The target was large ribosomal subunit protein uL10 from the Patescibacteria group.

Target sequence: MAITRKKKEEVVAKVRGIAKDAATIVFANFKGLTVAEATEMRKALRTENIGYAVVKKSLIRRGLEEAKFEGTAPELEGEIALVWGKDELGPARALAVFVKKFGEHLAFAGGVFGGKFVGKEEIASIAAIPGLDTLRAQFVQLINSPLQRFAVVLSERAKQSAQG

Starting minibinder sequence: SDEAREIIEELLDELFDDLYDRIDDFMEDIRAEYVSVLGGRGAPEADEIEEALREELDEIHEDFWDAVFN

Co-folded model of the target and the binder:
Amino acid sequence: MAITRKKKEEVVAKVRGIAKDAATIVFANFKGLTVAEATEMRKALRTENIGYAVVKKSLIRRGLEEAKFEGTAPELEGEIALVWGKDELGPARALAVFVKKFGEHLAFAGGVFGGKFVGKEEIASIAAIPGLDTLRAQFVQLINSPLQRFAVVLSERAKQSAQG
Amino acid sequence: SDEAREIIEELLDELFDDLYDRIDDFMEDIRAEYVSVLGGRGAPEADEIEEALREELDEIHEDFWDAVFN
């Protein structure tokens, strides 16, 4: 009993630290996720510096209590996956890849965004917004053709000057 | 020659003025989407993205300048 209580206190302290440090926290339901699927997901999240932990709803509530986030906490059942990070949009986006891939075994259950509790539909909408890295790549692709054409023009002029 | 350098400088300036304007066009739809989904927080988030794109284009501009004139 003492060891169990101390372990619960450690989990609550971890959740408090997450609430203090994270820009966004995502709550996810998982049901029937295989070990292989969970391993794949954890590895991908870790590569992007996104935290992942499974926590009982009662410990989540205790750990988030002191942060005094606005709004009403979403209804959570059973064990919940917490997914969090310092990037405001990153946790929802990264998890959305796996929500789509794993279908019935993983679903958004809500989160904390901008200091407010948000529901599952809101967090799914946030996850759909393209991120900085995606937009940067798209923009670079859009400007690549003018840059290449300019470089070709300069190369052609240099060759013509050298032929004399 | 001084005349050839000035022509190339002008063409490079015109190219990059166009590329900076393309940031505005690119961000128009993105900014609207961010505001639609995030409300008031969408505008500063889109501002940060635009700033990051301008910074990246600044680096590309500098690299092109160096490649052309060095």
């Amino acid at each position: 009993m003492a060891i169990t209580r101390k372990k619960k206190e450690e989990v609550v302290a971890k959740v408090r630290g997450i609430a203090k440090d994270a820009a966004t926290i995502v709550f996810a339901n998982f049901k029937g996720l295989t070990v292989a699927e969970a391993t794949e997901m954890r590895k991908a999240l870790r590569t992007e510096n996104i935290g992942y932990a499974v926590v009982k709803k009662s410990l989540i509530r205790r750990g988030l209590e002191e942060a005094k986030f606005e709004g009403t906490a979403p209804e959570l059942e059973g064990e919940i996956a917490l997914v969090w990070g310092k990037d405001e949009l990153g946790p929802a986006r990264a998890l959305a890849v796996f929500v789509k891939k794993f279908g019935e075994h993983l679903a958004f259950a809500g989160g904390v965004f901008g200091g407010k509790f948000v529901g599952k539909e809101e967090i799914a909408s946030i996850a759909a917004i393209p991120g900085l890295d995606t937009l940067r790549a798209q923009f670079v692709q859009l400007i690549n053709s003018p840059l290449q054409r300019f470089a070709v023009v300069l190369s052609e002029r240099a060759k013509q000057s050298a032929q004399g | 020659s001084d005349e050839a350098r000035e022509i190339i400088e002008e063409l490079l300036d015109e190219l990059f003025d166009d590329l900076y304007d393309r940031i505005d066009d690119f961000m128009e739809d993105i900014r609207a989407e961010y505001v639609s989904v995030l409300g008031g927080r969408g505008a500063p988030e889109a501002d940060e993205i635009e700033e990051a794109l301008r910074e990246e284009l600044d680096e590309i501009h500098e690299d092109f300048w160096d490649a052309v004139f060095n």

The structures and binding effects described here, however plausible, were all predicted rather than measured.

## Mutant 1: positions 30 and 53

Changing binder isoleucine 30 to arginine and leucine 53 to glutamine gave a mutant that ranked far lower than the start. Ile30 had rested against target Leu135, and Leu53 against target Arg136 and Phe139, but the mutant could not be placed reliably. Polar groups probably suited this largely hydrophobic surface poorly, although neither replacement could be blamed alone. The starting sequence remained the working design.

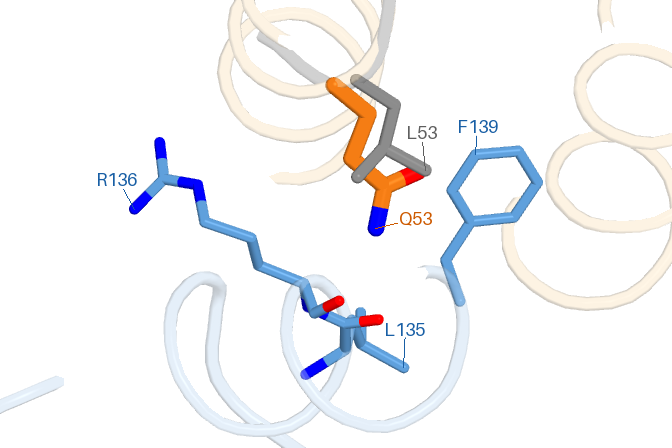
Leucine 53 to glutamine, overlaid on the earlier pose, with the old side chain gray, the new one orange, and target Leu135, Arg136 and Phe139 blue. The close-ups each come from a single predicted structure, whose polar contacts are dashed; some don't hold up in repeat predictions, and the text doesn't count them.

## Mutant 2: positions 23 and 52

Two replacements in the binder, isoleucine 23 to phenylalanine and alanine 52 to phenylalanine, left the rank about the same. Each ring met its predecessor's partner, target Phe139 and Leu132 respectively. Nearby, binder Leu53 shifted from target Phe139 to Leu132. The added bulk apparently rearranged the packing without improving it, and neither replacement was kept.

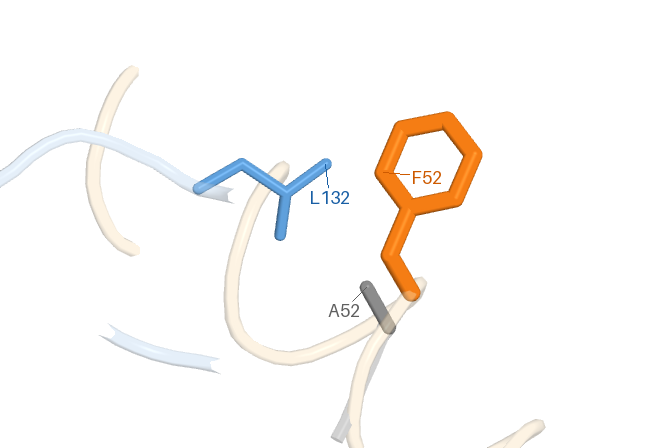
Alanine 52 to phenylalanine beside target Leu132, with the old binder overlaid on the new pose.

## Mutant 3: position 19

With leucine 19 changed to tyrosine, the binder ranked lower than the working design. Leu19 had nestled among target Ile143, Pro146 and Leu147. No dependable pose emerged for the mutant, but a longer, hydroxyl-tipped ring may have fitted badly in that nonpolar patch. Leucine stayed.

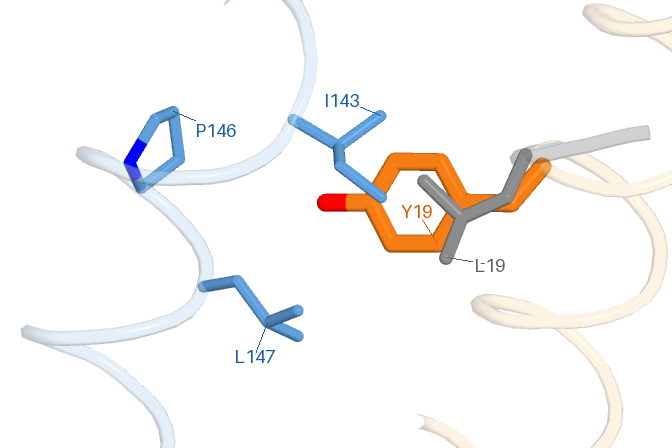
Leucine 19 to tyrosine, with target Ile143, Pro146 and Leu147.

## Mutant 4: position 53

The single replacement of binder leucine 53 to valine ranked far lower and was discarded. Leucine had reached from the second helix to target Arg136 and Phe139, whereas the mutant's placement was uncertain. Valine is also hydrophobic but is shorter and branches nearer the backbone, so reach, shape or helix stability probably mattered here.

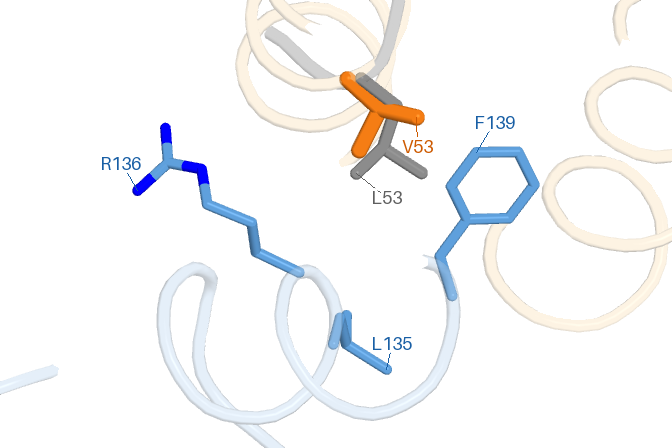
Leucine 53 to valine, overlaid on the earlier pose, with target Leu135, Arg136 and Phe139.

## Mutant 5: positions 34 and 38

A lower rank followed the change of binder tyrosine 34 to phenylalanine and leucine 38 to methionine. Tyr34 had touched target Ile129 and hydrogen-bonded to target Arg93 and the Pro130 backbone, while Leu38 had met target Phe113. Phenylalanine lacks the hydroxyl for such bonds, and methionine is more flexible than leucine. Either could have contributed, and the mutant gave no trustworthy pose. Both were dropped.

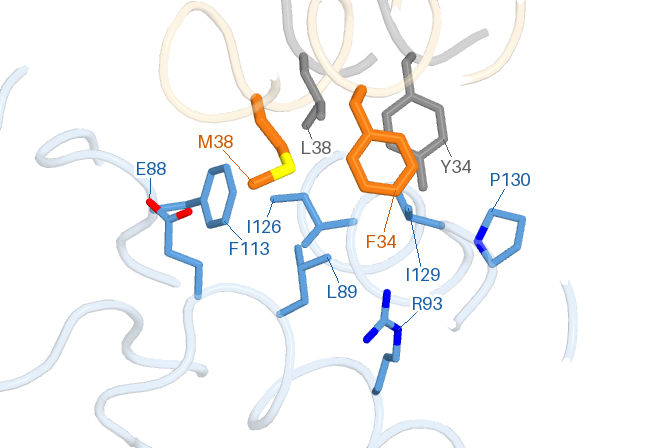
Tyrosine 34 to phenylalanine and leucine 38 to methionine, with target residues including Arg93, Phe113, Ile129 and Pro130.

## Mutant 6: position 37

Changing binder valine 37 to isoleucine made little difference to the rank. Both side chains lay against target Ile126 and Ile129, so the extra carbon found no new partner. The working design retained valine.

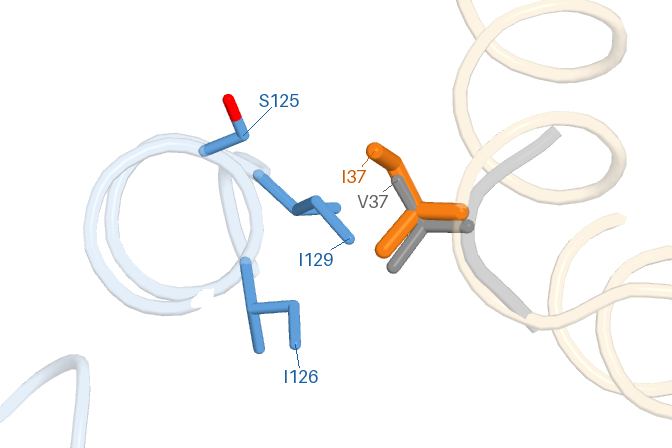
Valine 37 to isoleucine near target Ser125, Ile126 and Ile129, with the old binder overlaid on the new pose.

## Mutant 7: positions 15 and 57

The mutant combining leucine 15 to phenylalanine with leucine 57 to arginine ranked about level with the working design. Binder Phe15 kept target Pro146 and Phe150 and added Leu147, but binder Phe16 and Leu19 lost their hold on that leucine, perhaps cancelling the gain. Position 57 only grazed the target before and after, which may explain why a charge was tolerated. Neither replacement was adopted.

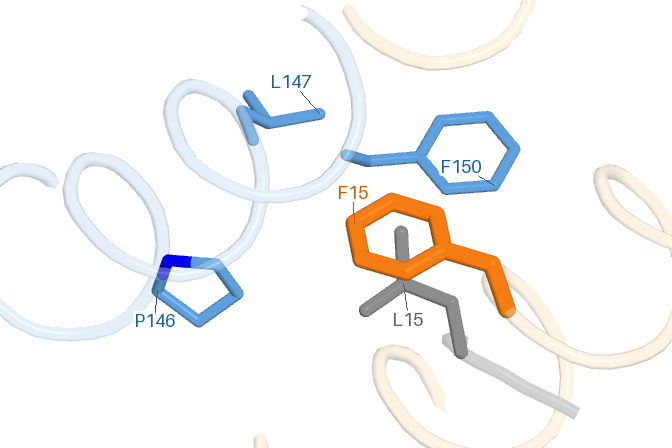
Leucine 15 to phenylalanine, with target Pro146, Leu147 and Phe150.

## Mutant 8: position 53

When binder leucine 53 was changed to methionine, the mutant ranked lower. Its pose was too uncertain to show whether the contacts with target Arg136 and Phe139 survived. Methionine cost less than valine had, suggesting that length helped but that leucine's branched shape fitted better still. Leucine was retained.

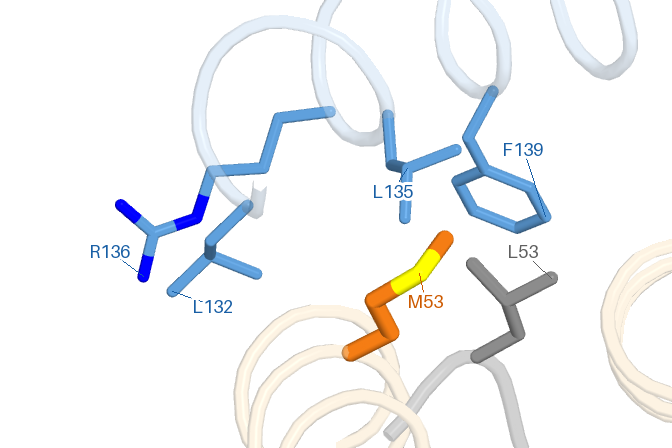
Leucine 53 to methionine, with target Leu132, Leu135, Arg136 and Phe139.

## Mutant 9: positions 30 and 37

Together, isoleucine 30 to valine and valine 37 to threonine ranked higher, and both entered the working design. Binder Val30 still met target Leu135. Binder Thr37 kept target Ile126 and Ile129 and added Ser125, a polar neighbour that may have suited its hydroxyl.

Elsewhere, binder Arg22 gained a hydrogen bond to the backbone of target Leu142, while binder Tyr34 lost its bond to target Arg93 and settled against Leu135. The improvement could not be assigned to either replacement alone.

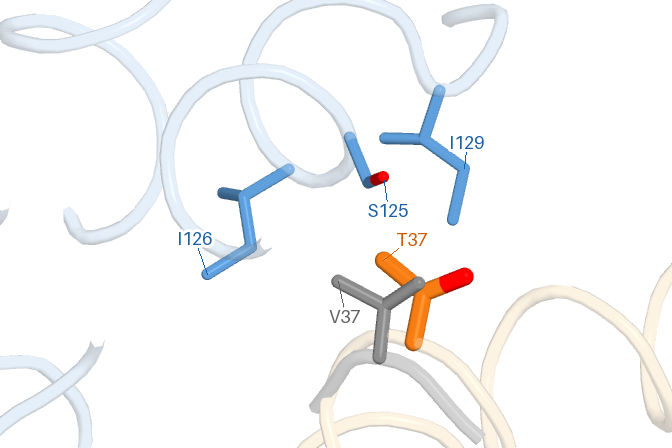
Valine 37 to threonine near target Ser125, Ile126 and Ile129, with the old binder overlaid on the new pose.

## Mutant 10: position 30

Taking binder valine 30 to tryptophan sent the rank far lower. Valine, like isoleucine before it, had fitted against target Leu135, but the mutant had no reliable pose. The large indole probably crowded a space suited to a compact side chain, as arginine may also have done. Valine stayed.

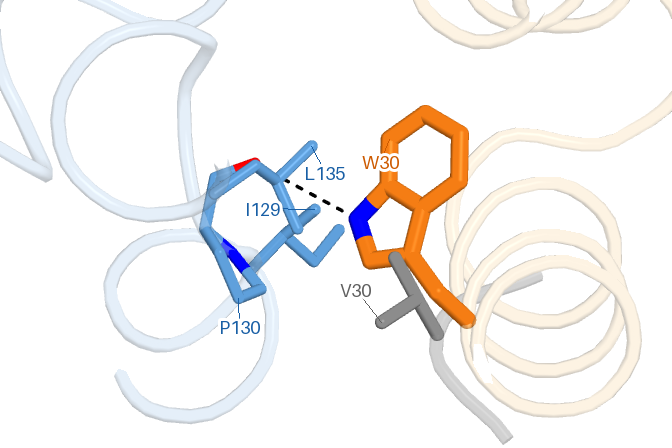
Valine 30 to tryptophan, with target Ile129, Pro130 and Leu135.

## Mutant 11: position 45

The binder ranked higher after the change of glutamate 45 to tyrosine. Glu45, on the second helix, had held a negative charge close to target Glu88. Tyrosine instead hydrogen-bonded to Glu88 and leaned on target Leu89. Relief of repulsion, perhaps aided by these new contacts, was the likely benefit. This mutant became the working design.

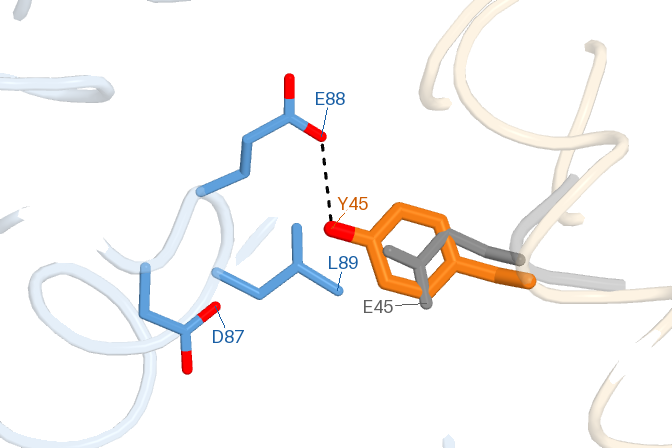
Glutamate 45 to tyrosine, with target Asp87, Glu88 and Leu89.

## Mutant 12: positions 11 and 26

Pairing leucine 11 to methionine with phenylalanine 26 to valine produced a lower-ranking binder. Position 11 still touched target Phe150. In contrast, the Phe26 ring had spanned target Leu135, Gln138, Phe139 and Leu142, and valine merely brushed Leu142. That lost packing was the likelier cause, although the replacements were not tested apart. Neither was kept.

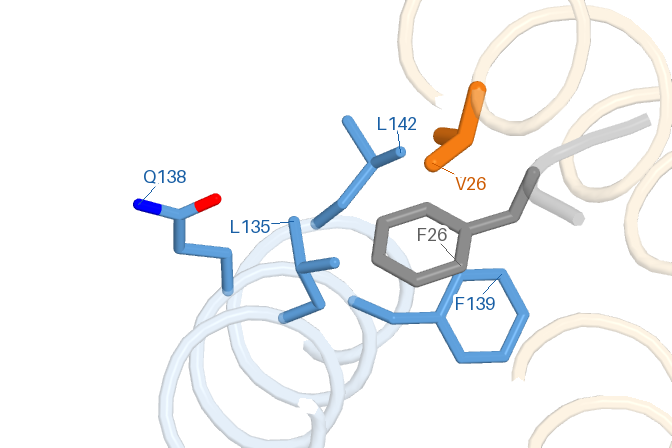
Phenylalanine 26 to valine, with target Leu135, Gln138, Phe139 and Leu142.

## Mutant 13: positions 15 and 26

A mutant carrying leucine 15 to isoleucine and phenylalanine 26 to asparagine ranked far lower and was set aside. Binder Ile15 kept target Phe150 but lost Pro146, and the small, polar Asn26 scarcely reached target Leu142. Thinner hydrophobic packing at both sites on the first helix plausibly accounted for the fall.

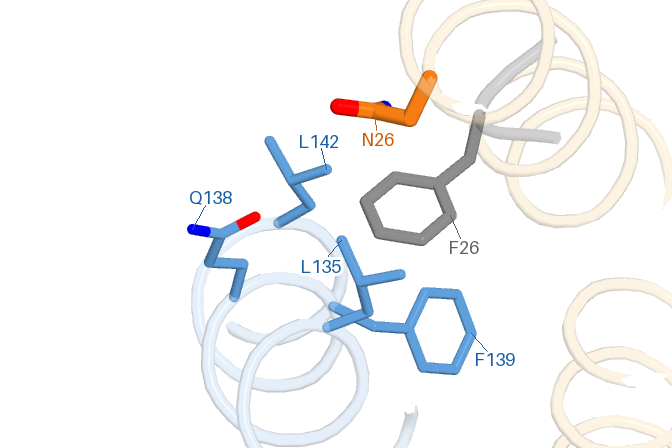
Phenylalanine 26 to asparagine, with target Leu135, Gln138, Phe139 and Leu142.

## Mutant 14: positions 33 and 49

The rank was far lower with binder glutamate 33 changed to aspartate and isoleucine 49 to glutamate. The shorter Asp33 lost target Ile129 and only skimmed Pro130. Glu49 kept isoleucine's partners, target Leu132 and Leu135, but pressing a charged side chain against leucines probably carried a cost in lost hydration. Either replacement may have contributed, and both were rejected.

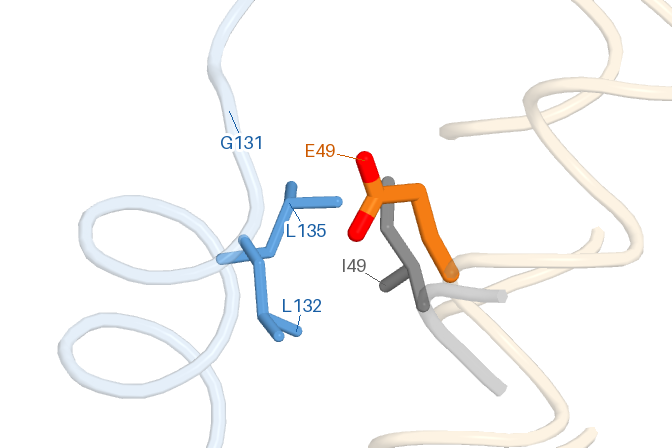
Isoleucine 49 to glutamate, with target Gly131, Leu132 and Leu135.

## Mutant 15: position 60

Shortening binder isoleucine 60 to valine left the rank essentially unchanged. Its contact with target Leu147 became marginal, which suggested that this contact added little to predicted binding. The working design kept isoleucine.

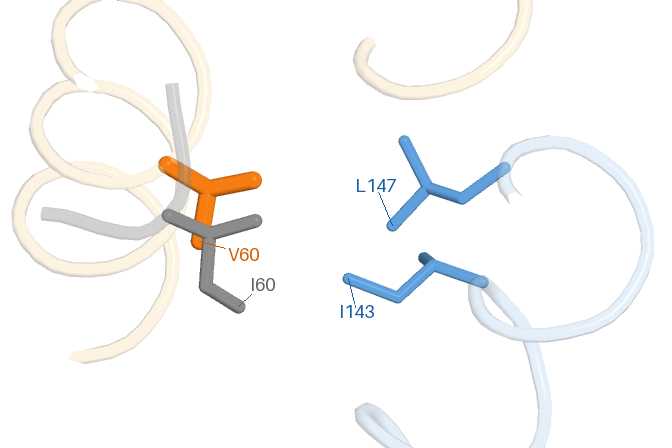
Isoleucine 60 to valine, with target Ile143 and Leu147.

## Mutant 16: positions 34 and 56

Changing binder tyrosine 34 to serine and glutamate 56 to glutamine lowered the rank. Serine made no lasting contact, giving up target Ile129 and the hydrogen bond to the Pro130 backbone. Neutral glutamine lost the salt bridge to target Arg136. Binder Tyr45 took over the contacts with Ile129 and Pro130 but released its bond to target Glu88, an apparently incomplete compensation. The separate costs were unknown, and neither replacement was carried forward.

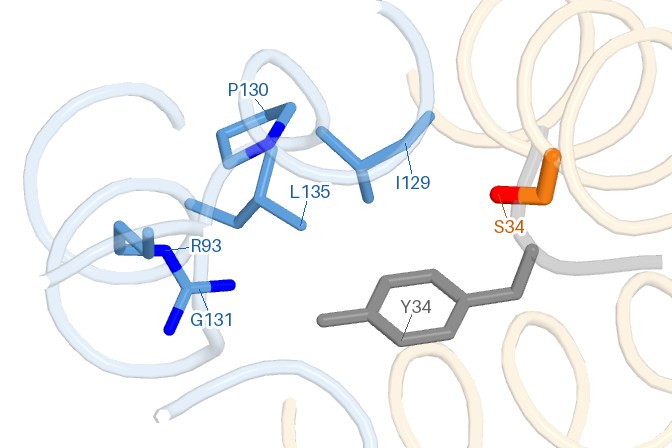
Tyrosine 34 to serine, with target Arg93, Ile129, Pro130, Gly131 and Leu135.

## Mutant 17: position 15

On its own, leucine 15 to histidine ranked lower. Binder His15 touched target Phe150 but no longer Pro146, and binder Leu19 lost target Leu147. Since phenylalanine had been tolerated here in a double mutant, histidine's polarity seemed a likelier problem than its ring. Leucine remained.

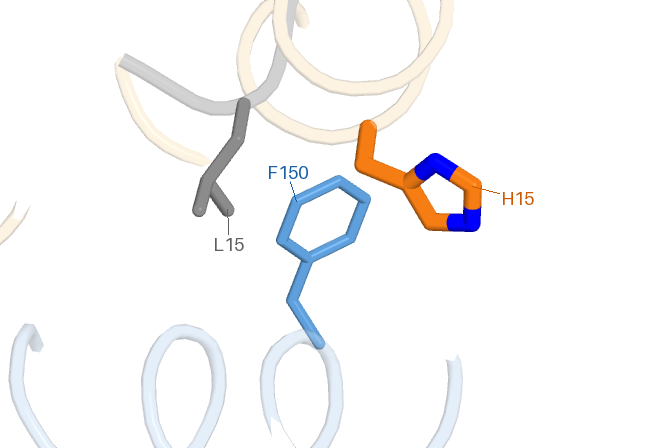
Leucine 15 to histidine beside target Phe150, with the old binder overlaid on the new pose.

## Mutant 18: positions 23 and 45

The combination of isoleucine 23 to leucine and tyrosine 45 to leucine ranked higher and became the working design. Binder Leu23 stayed against target Phe139, which now met binder Leu57 as binder Leu53 shifted to target Leu132. Binder Leu45 rested on target Glu88 without tyrosine's hydrogen bond or its contact with Leu89.

These contacts did not clearly explain the gain. Repacking, or leucine's strong preference for helices, may have helped at either position.

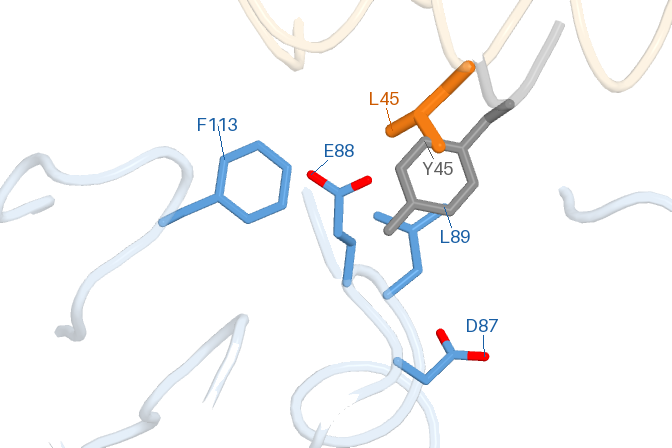
Tyrosine 45 to leucine, with target Asp87, Glu88, Leu89 and Phe113.

## Mutant 19: position 45

Changing binder leucine 45 to lysine gave a lower rank, so leucine was kept. Lysine still lay against target Glu88, formed a salt bridge with it and also reached Leu89, so the contacts did not account for the result. The cost of ordering and partly dehydrating a flexible, charged side chain may have outweighed the attraction.

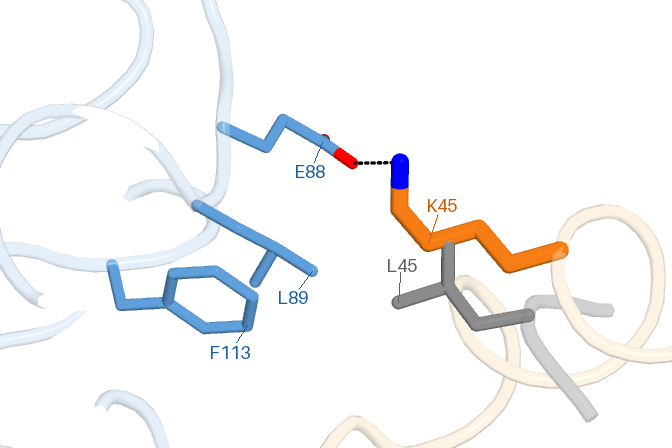
Leucine 45 to lysine, with target Glu88, Leu89 and Phe113.

## The resulting design

Mutant 18 was the best overall, ranking far higher than the start, with a confidently predicted interface. Its net replacements were isoleucine 23 to leucine, isoleucine 30 to valine, valine 37 to threonine and glutamate 45 to leucine.

Final sequence: SDEAREIIEELLDELFDDLYDRLDDFMEDVRAEYVSTLGGRGAPLADEIEEALREELDEIHEDFWDAVFN

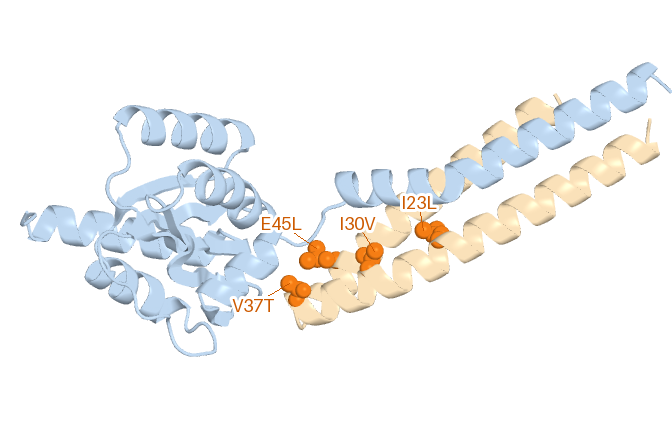
The final complex, with the target pale blue, the binder pale orange, and side chains that differ from the start as orange spheres.

The predictions favored a hydrophobic binder face along the target's helical surface from Leu132 to Leu154. On the binder's first helix, this meant a nonpolar side chain at 15, leucine at 19 and a compact residue at 30. Paired replacements also supported leucine at 23, a broad phenylalanine ring at 26, threonine at 37, and a tyrosine at 34 able to bond to the backbone of target Pro130.

On the binder's second helix, the predictions preferred leucine at 53 and an uncharged residue at 45, opposite target Glu88. Less directly, they supported a hydrophobic residue at 49 and a glutamate at 56 to pair with target Arg136. Binder positions 52, 57 and 60 appeared more forgiving. The features to avoid were oversized rings at 19 and 30, small side chains at 26 and 34, either charge at 45, substitutes for leucine at 53, and polar groups in the middle of the hydrophobic face.